Student: The target is a putative reeler from Ixodes, with the sequence: MVPRAATLSAMLLLWVGLCNGHATGADDEACKDLYPSHGYEAKSAAEGYAEGYRLVQDKMDYKPNDIITVTLYTVGPPFKAFLIKAFDEDEKDVGQFVQLGAHSRLMPNCSAVTHTHPEEKTNILAHWRAPKDRRGKVHFKATVLKDFYTFYHAMPSTLPEEA

The starting minibinder is: SDELEGLTPYEAAEYILDLFQKEYKKNGATDKLKKRFIKLAKEWKKAVVANADEDDKEETKKIAKSILKLMLAVAKSQ

Co-folded model of the target and the binder:
Amino acid sequence: MVPRAATLSAMLLLWVGLCNGHATGADDEACKDLYPSHGYEAKSAAEGYAEGYRLVQDKMDYKPNDIITVTLYTVGPPFKAFLIKAFDEDEKDVGQFVQLGAHSRLMPNCSAVTHTHPEEKTNILAHWRAPKDRRGKVHFKATVLKDFYTFYHAMPSTLPEEA
Amino acid sequence: SDELEGLTPYEAAEYILDLFQKEYKKNGATDKLKKRFIKLAKEWKKAVVANADEDDKEETKKIAKSILKLMLAVAKSQ
Repeated sequence: MVPRAATLSAMLLLWVGLCNGHATGADDEACKDLYPSHGYEAKSAAEGYAEGYRLVQDKMDYKPNDIITVTLYTVGPPFKAFLIKAFDEDEKDVGQFVQLGAHSRLMPNCSAVTHTHPEEKTNILAHWRAPKDRRGKVHFKATVLKDFYTFYHAMPSTLPEEA
Repeated sequence: SDELEGLTPYEAAEYILDLFQKEYKKNGATDKLKKRFIKLAKEWKKAVVANADEDDKEETKKIAKSILKLMLAVAKSQ
């Protein structure tokens, strides 16, 4: 069966949005639920950890203007794309990611960050800044795109192992 | 290192993590690999703090400590 031109155009637009992150990362719907615009094999957070993906945050408690670093890394296969979002104790957006290098893009309508290029990655660092007038607890969730078709949804962060 | 020229401090941290991951997959988690990585991560932190603008020094120290903590945690988890 030959796909129609409109069908191919719609799939291309969805693909471009996810791979560009910043263009479709401004889409409030992707920002709210952590689902990419496309992807055919949605897998669970538990499956992401089983695959070898890890999301670790430096600390949970924040004071006004604190910086908390988050790393997404793998002990299994590489990943091509990601969306990381910050949440307060009520599961609401909190703080803002700061772009300290050129390889990640901020999502301006939520407390999230994504990557700009779909090349294979094994580690990324993201930096989150707390609100200037609040203290509390923050946690992070990452959606990880292993390839164009397969993603692991909303993997929760952990803290570094204690001595 | 020449591979680190032109990188921001934060890009350099990601590069160092990537090197460790590649060597780990190639050669396994030897004590020698972990020692080399820890030394490089600590040297990275010293360089970042030493080169920080005076206006940003305290914030840069906090960020560098946070990053180093996570670099060491990644190495420990492997």

All structures and binding outcomes here are computed predictions, not measurements.

How does Y10L, in the binder's first helix, fare in the first trial?

Tutor: Y10L is a large predicted gain and becomes the template, the design that further changes build on. The tyrosine rests against target L100. Leucine keeps that contact and also reaches target Q99, L125, A126 and H127, while binder E14 gains a hydrogen bond to the backbone of target A102. A compact, branched hydrophobic side chain probably settles into this patch better than a broad ring.

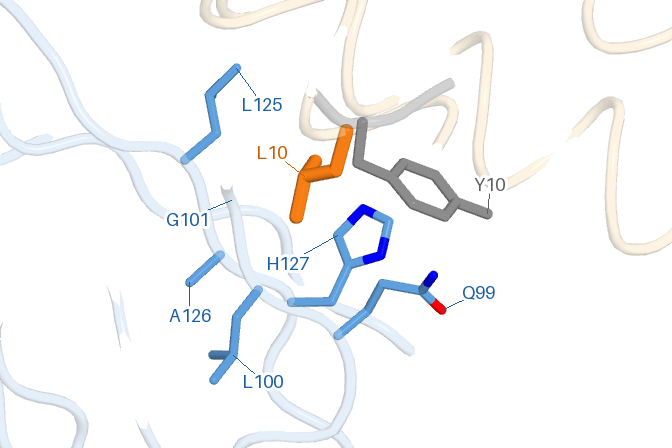
Y10L beside target Q99, L100, L125 and H127, with the old side chain gray, the new one orange and target residues blue. In every panel, a dashed line is a polar contact in that particular model; only those that persist from model to model count as bonds in the text.

Student: What about E14K, one turn along that helix?

Tutor: E14K is strongly disfavored by the calculation. The glutamate lies against target G101, I124 and L125 and hydrogen-bonds to the backbone of target A102 and L125. With lysine, the binder has no reliable placement, so there are no new contacts to read. A plausible reason is that lysine cannot accept hydrogen bonds from backbone NH groups as a carboxylate can.

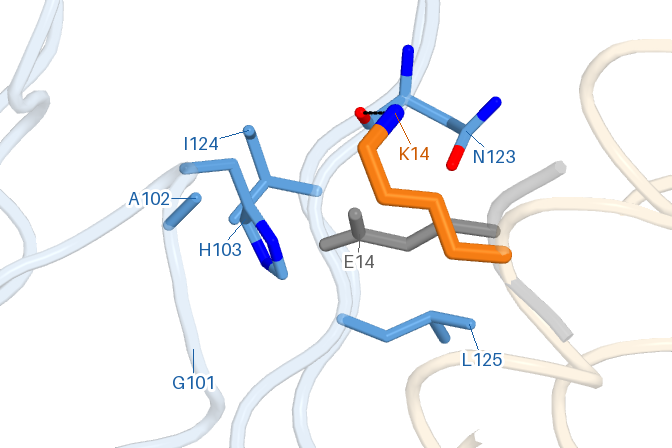
E14K with target G101, A102, I124 and L125.

Student: How does L70I do in the binder's third helix?

Tutor: L70I is about level by the score, so the template keeps leucine. Both isomers touch target D58, T69 and T71, while isoleucine trades target V70 and P160 for V56 and Q57. This stretch of the target's sheet seems to accept either branching pattern in an aliphatic side chain of this size.

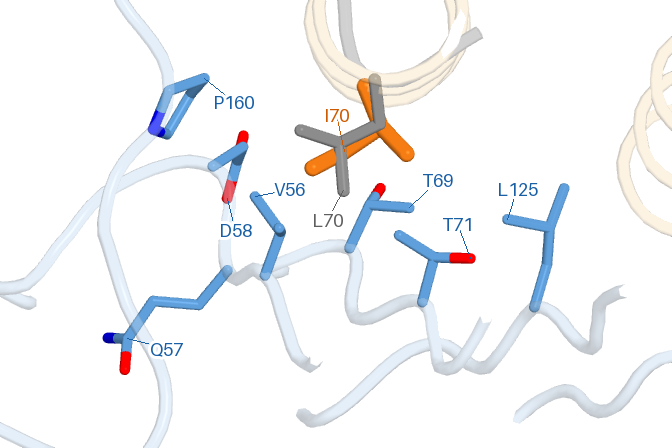
L70I among target V56, Q57, D58, T69 and T71.

Student: And L10M+E14Y together?

Tutor: The pair brings a large predicted loss. The binder shifts, and methionine touches target L100 and L125 without leucine's reach to Q99, A126 and H127. Tyrosine at 14 lies against target H103 and retains a hydrogen bond to the L125 backbone, but the one to A102 is gone. Both positions give up contacts, so this trial cannot divide the blame.

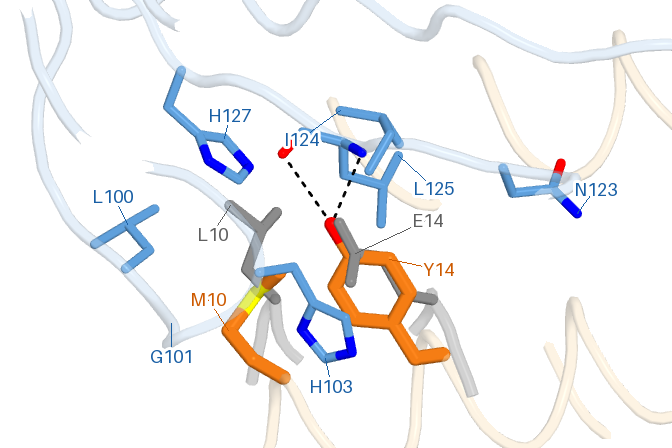
L10M+E14Y near target L100, H103, L125 and H127.

Student: What happens with L10A?

Tutor: L10A is far inferior by the score. Where leucine spans the target patch from Q99 and L100 across to H127, alanine only grazes L125 and H127. Binder E11 and E14 also lose touch with target G101. A methyl group is probably too small to cover this surface.

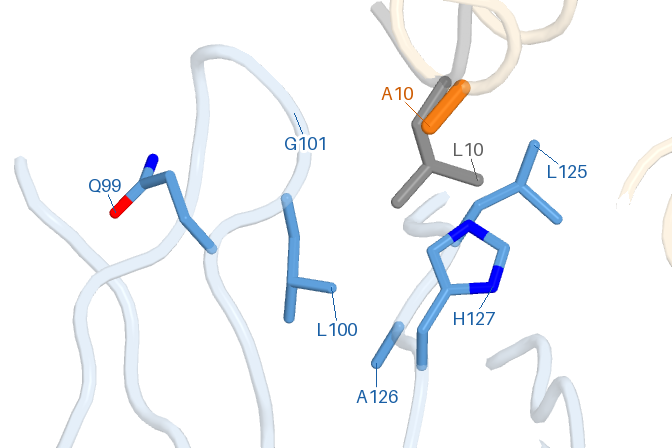
L10A facing target L100, G101, L125 and H127.

Student: What does S66K do in the third helix?

Tutor: The calculation heavily disfavors S66K. Serine hydrogen-bonds to target D58 and T69. Lysine forms a salt bridge with D58 and a hydrogen bond to the backbone of target I67, but it loses the T69 bond and brings its positive charge close to target K59. That repulsion and the extra bulk may outweigh the new salt bridge.

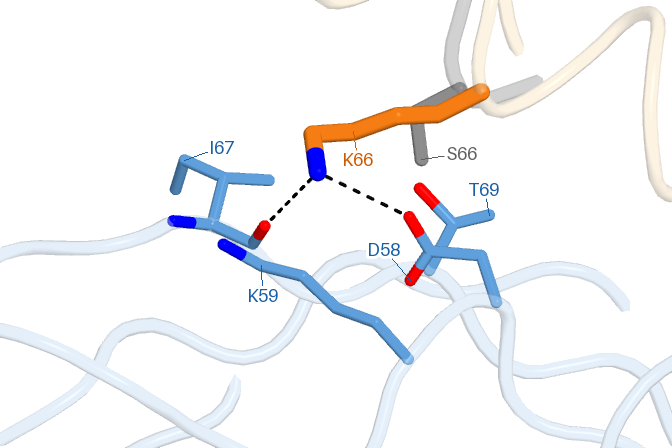
S66K with target D58, K59, I67 and T69.

Student: How does the trial of L10E+S77N turn out?

Tutor: It gives a large predicted loss. Glutamate at 10 touches and hydrogen-bonds to target H127 but gives up the rest of leucine's patch. Asparagine at 77 keeps serine's hydrogen bond to target Y73, no longer rests against that residue, and reaches target A163, bonding to its backbone. I suspect the cost of placing a charge beside target L100 and L125, though neither change is isolated here.

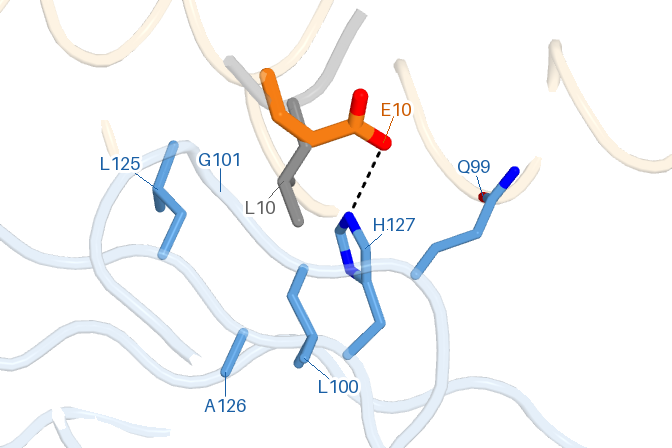
L10E, from L10E+S77N, beside target L100, L125 and H127.

Student: And L10M on its own?

Tutor: L10M alone is far inferior by the score. The contacts do not explain this well, since methionine touches everything leucine does, plus target G101. Far from the change, binder Q78 loses a hydrogen bond to the backbone of target T74. Methionine's flexibility or shape may suit the site less. The result also means that the earlier L10M+E14Y loss cannot be pinned on E14Y.

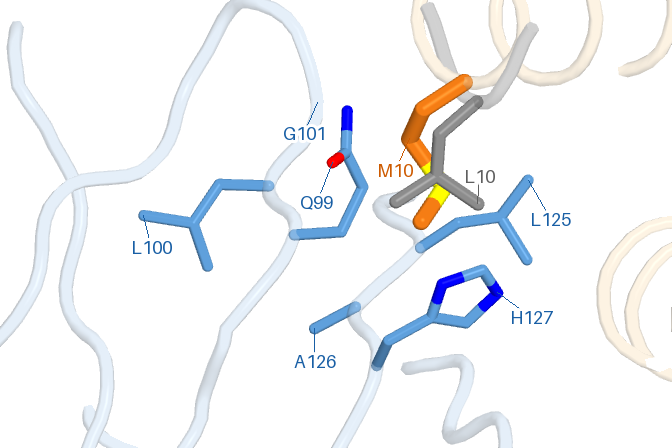
L10M among target Q99, L100, G101, L125 and H127.

Student: What comes of A73V in the third helix?

Tutor: A73V is a predicted gain and joins Y10L in the template. Alanine only brushes target Y73 and P160, whereas valine sits against P160. Its extra methyl groups probably close a small gap beside the nonpolar proline ring.

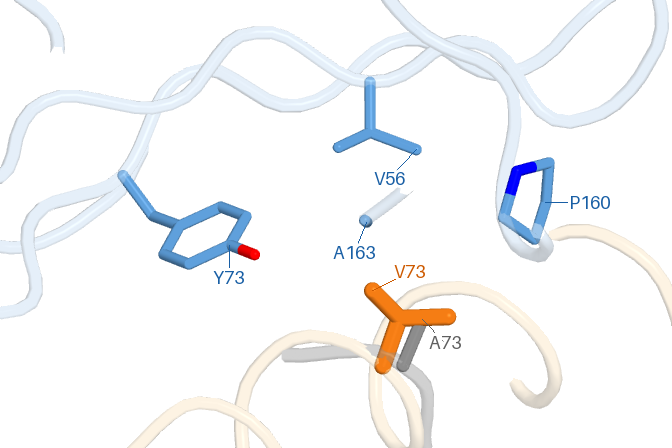
A73V near target V56, Y73, P160 and A163.

Student: How does L70F fare on that template?

Tutor: L70F is strongly disfavored by the calculation. Leucine lies across target D58, T69, V70 and T71, and with phenylalanine the binder cannot be placed with confidence. Since isoleucine is tolerated, the likely problem is that a larger, rigid ring does not fit between helix and sheet.

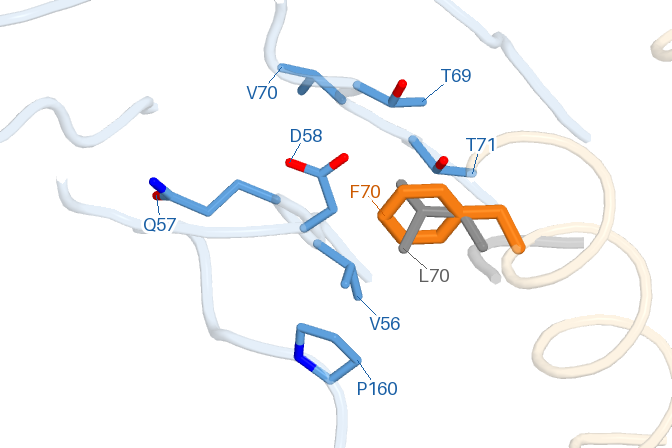
L70F with target D58, T69, V70 and T71.

Student: What about A13F+L70N, with a change in each of those helices?

Tutor: A large predicted loss follows. In the template, binder A13 just skims target L125, and binder L70 covers target D58 and T69 through T71. The variant yields no dependable bound structure. Phenylalanine might crowd the interface, or asparagine might be too polar for leucine's site, and the trial cannot separate these possibilities.

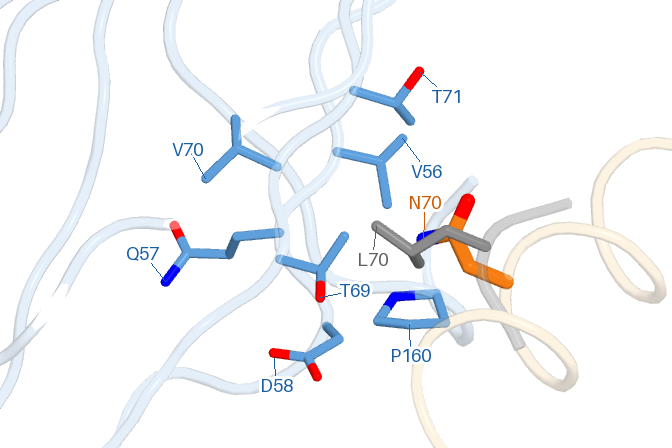
L70N, from A13F+L70N, laid onto the template's pose beside target D58, T69, V70 and T71.

Student: And L17R in the first helix?

Tutor: By the score, L17R is far inferior. Leucine rests against target N123, while the arginine variant has no trustworthy docking position. Although asparagine is polar, the role here appears to be close packing, for which a long, charged side chain may be poorly suited.

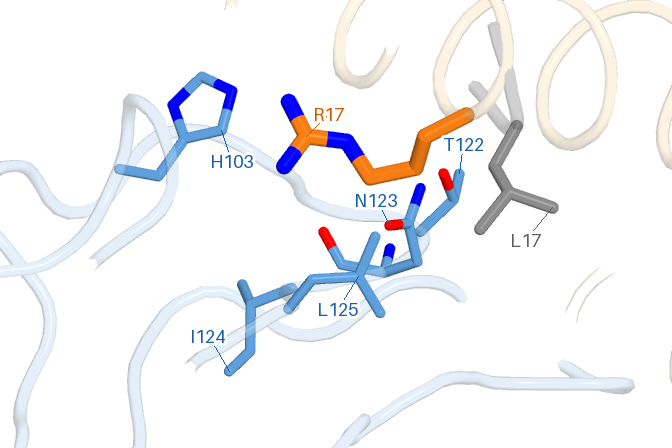
L17R laid onto the template's pose near target H103, T122, N123 and L125.

Student: What does Y24K+I67T give?

Tutor: The pair is favored by the calculation, and both changes enter the template. Binder I67 leans on target H127, and threonine replaces that contact with a hydrogen bond, its hydroxyl being a natural partner for a histidine ring nitrogen. Binder Y24 has no consistent target contact, and lysine there only grazes target V75. Binder L17 also picks up target L125, and binder D18 switches its hydrogen bond from target T122 to N123. The threonine bond is a tempting explanation, but neither change is tested alone.

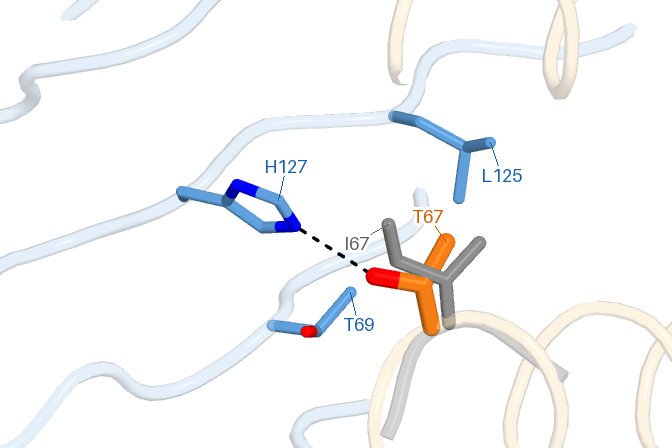
I67T, from Y24K+I67T, with target T69, L125 and H127.

Student: How does V74K do, near the end of the third helix?

Tutor: V74K produces a large predicted loss. Valine sits against target Y73, which lysine hardly touches. The binder shifts, bringing its K62 to target N65 and I67, while its L10 loses target A126 and H127. The nonpolar contact with the tyrosine may help hold the whole binder in register.

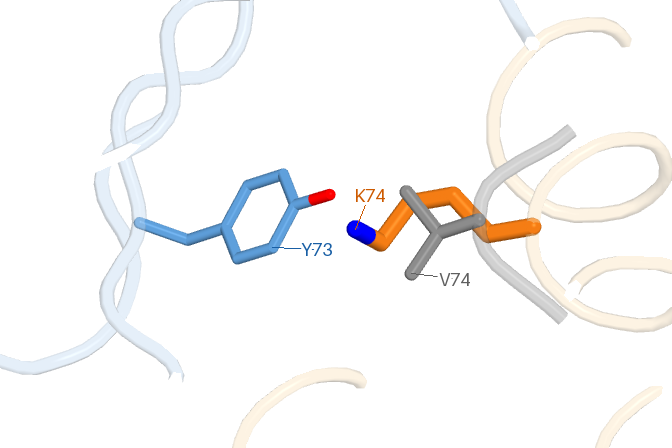
V74K beside target Y73, with the old binder laid onto the new pose.

Student: What about E59Q, toward the other end of that helix?

Tutor: E59Q leaves the score essentially unchanged, and the template retains glutamate. The salt bridge to target R129 disappears, and glutamine makes only glancing contact with target N65 and I67. That bridge apparently adds little, as is common when water competes for an ion pair.

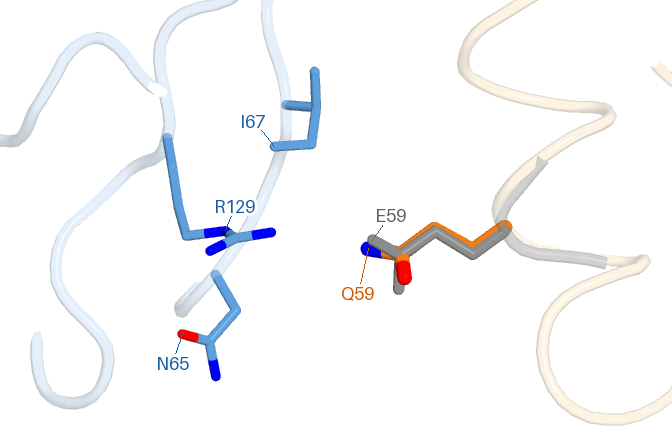
E59Q near target N65, I67 and R129.

Student: And V74E?

Tutor: The calculation strongly disfavors V74E. Valine's firm contact with target Y73 gives way to faint ones with target V56, Y73 and P160. The binder shifts again, and its L10 again loses target A126 and H127. Since both charges fare poorly, the likelier cause is the loss of a compact hydrophobic group, whichever charge replaces it.

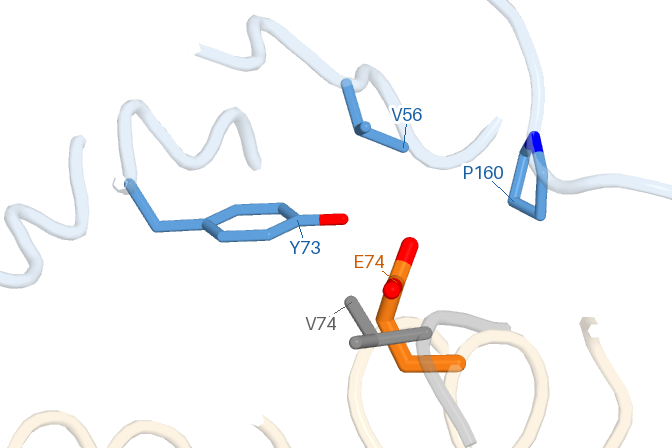
V74E with target V56, Y73 and P160, the old binder laid onto the new pose.

Student: Which design is best overall?

Tutor: The one carrying Y10L+Y24K+I67T+A73V, which is far superior to the start by the score. Its sequence is: SDELEGLTPLEAAEYILDLFQKEKKKNGATDKLKKRFIKLAKEWKKAVVANADEDDKEETKKIAKSTLKLMLVVAKSQ

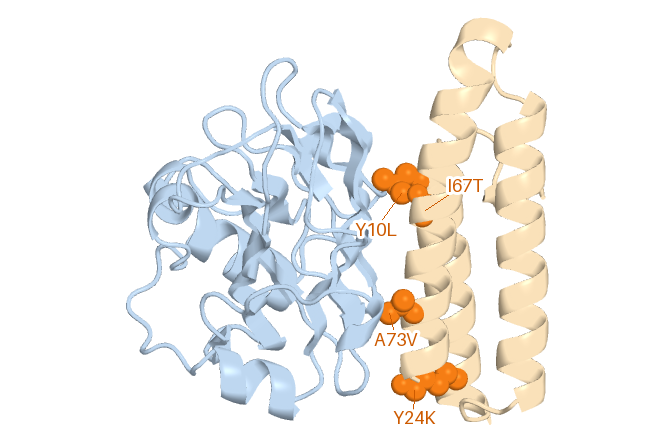
The final complex, with the target pale blue, the binder pale orange and the side chains changed by Y10L+Y24K+I67T+A73V as orange spheres.

Student: So what does this target want from a binder?

Tutor: The predictions favor two helices laying closely sized aliphatic side chains across the target's strands. On the binder's first helix, that means leucine at 10 against target L100, L125 and H127, leucine at 17 against target N123 and L125, and glutamate at 14 bonding to the target backbone. On the third, it means leucine or isoleucine at 70 over target D58, T69 and T71, valine at 73 against target P160, and valine at 74 against target Y73.

Small polar groups complete the modelled interface: serine at 66 bonds to target T69, and threonine at 67 to target H127, though the threonine is judged only alongside lysine at 24. The salt bridge from binder E59 looks dispensable.

The predictions argue against tyrosine, alanine or methionine at binder position 10, phenylalanine at 70, lysine at 14 or 66, arginine at 17, and either charge at 74.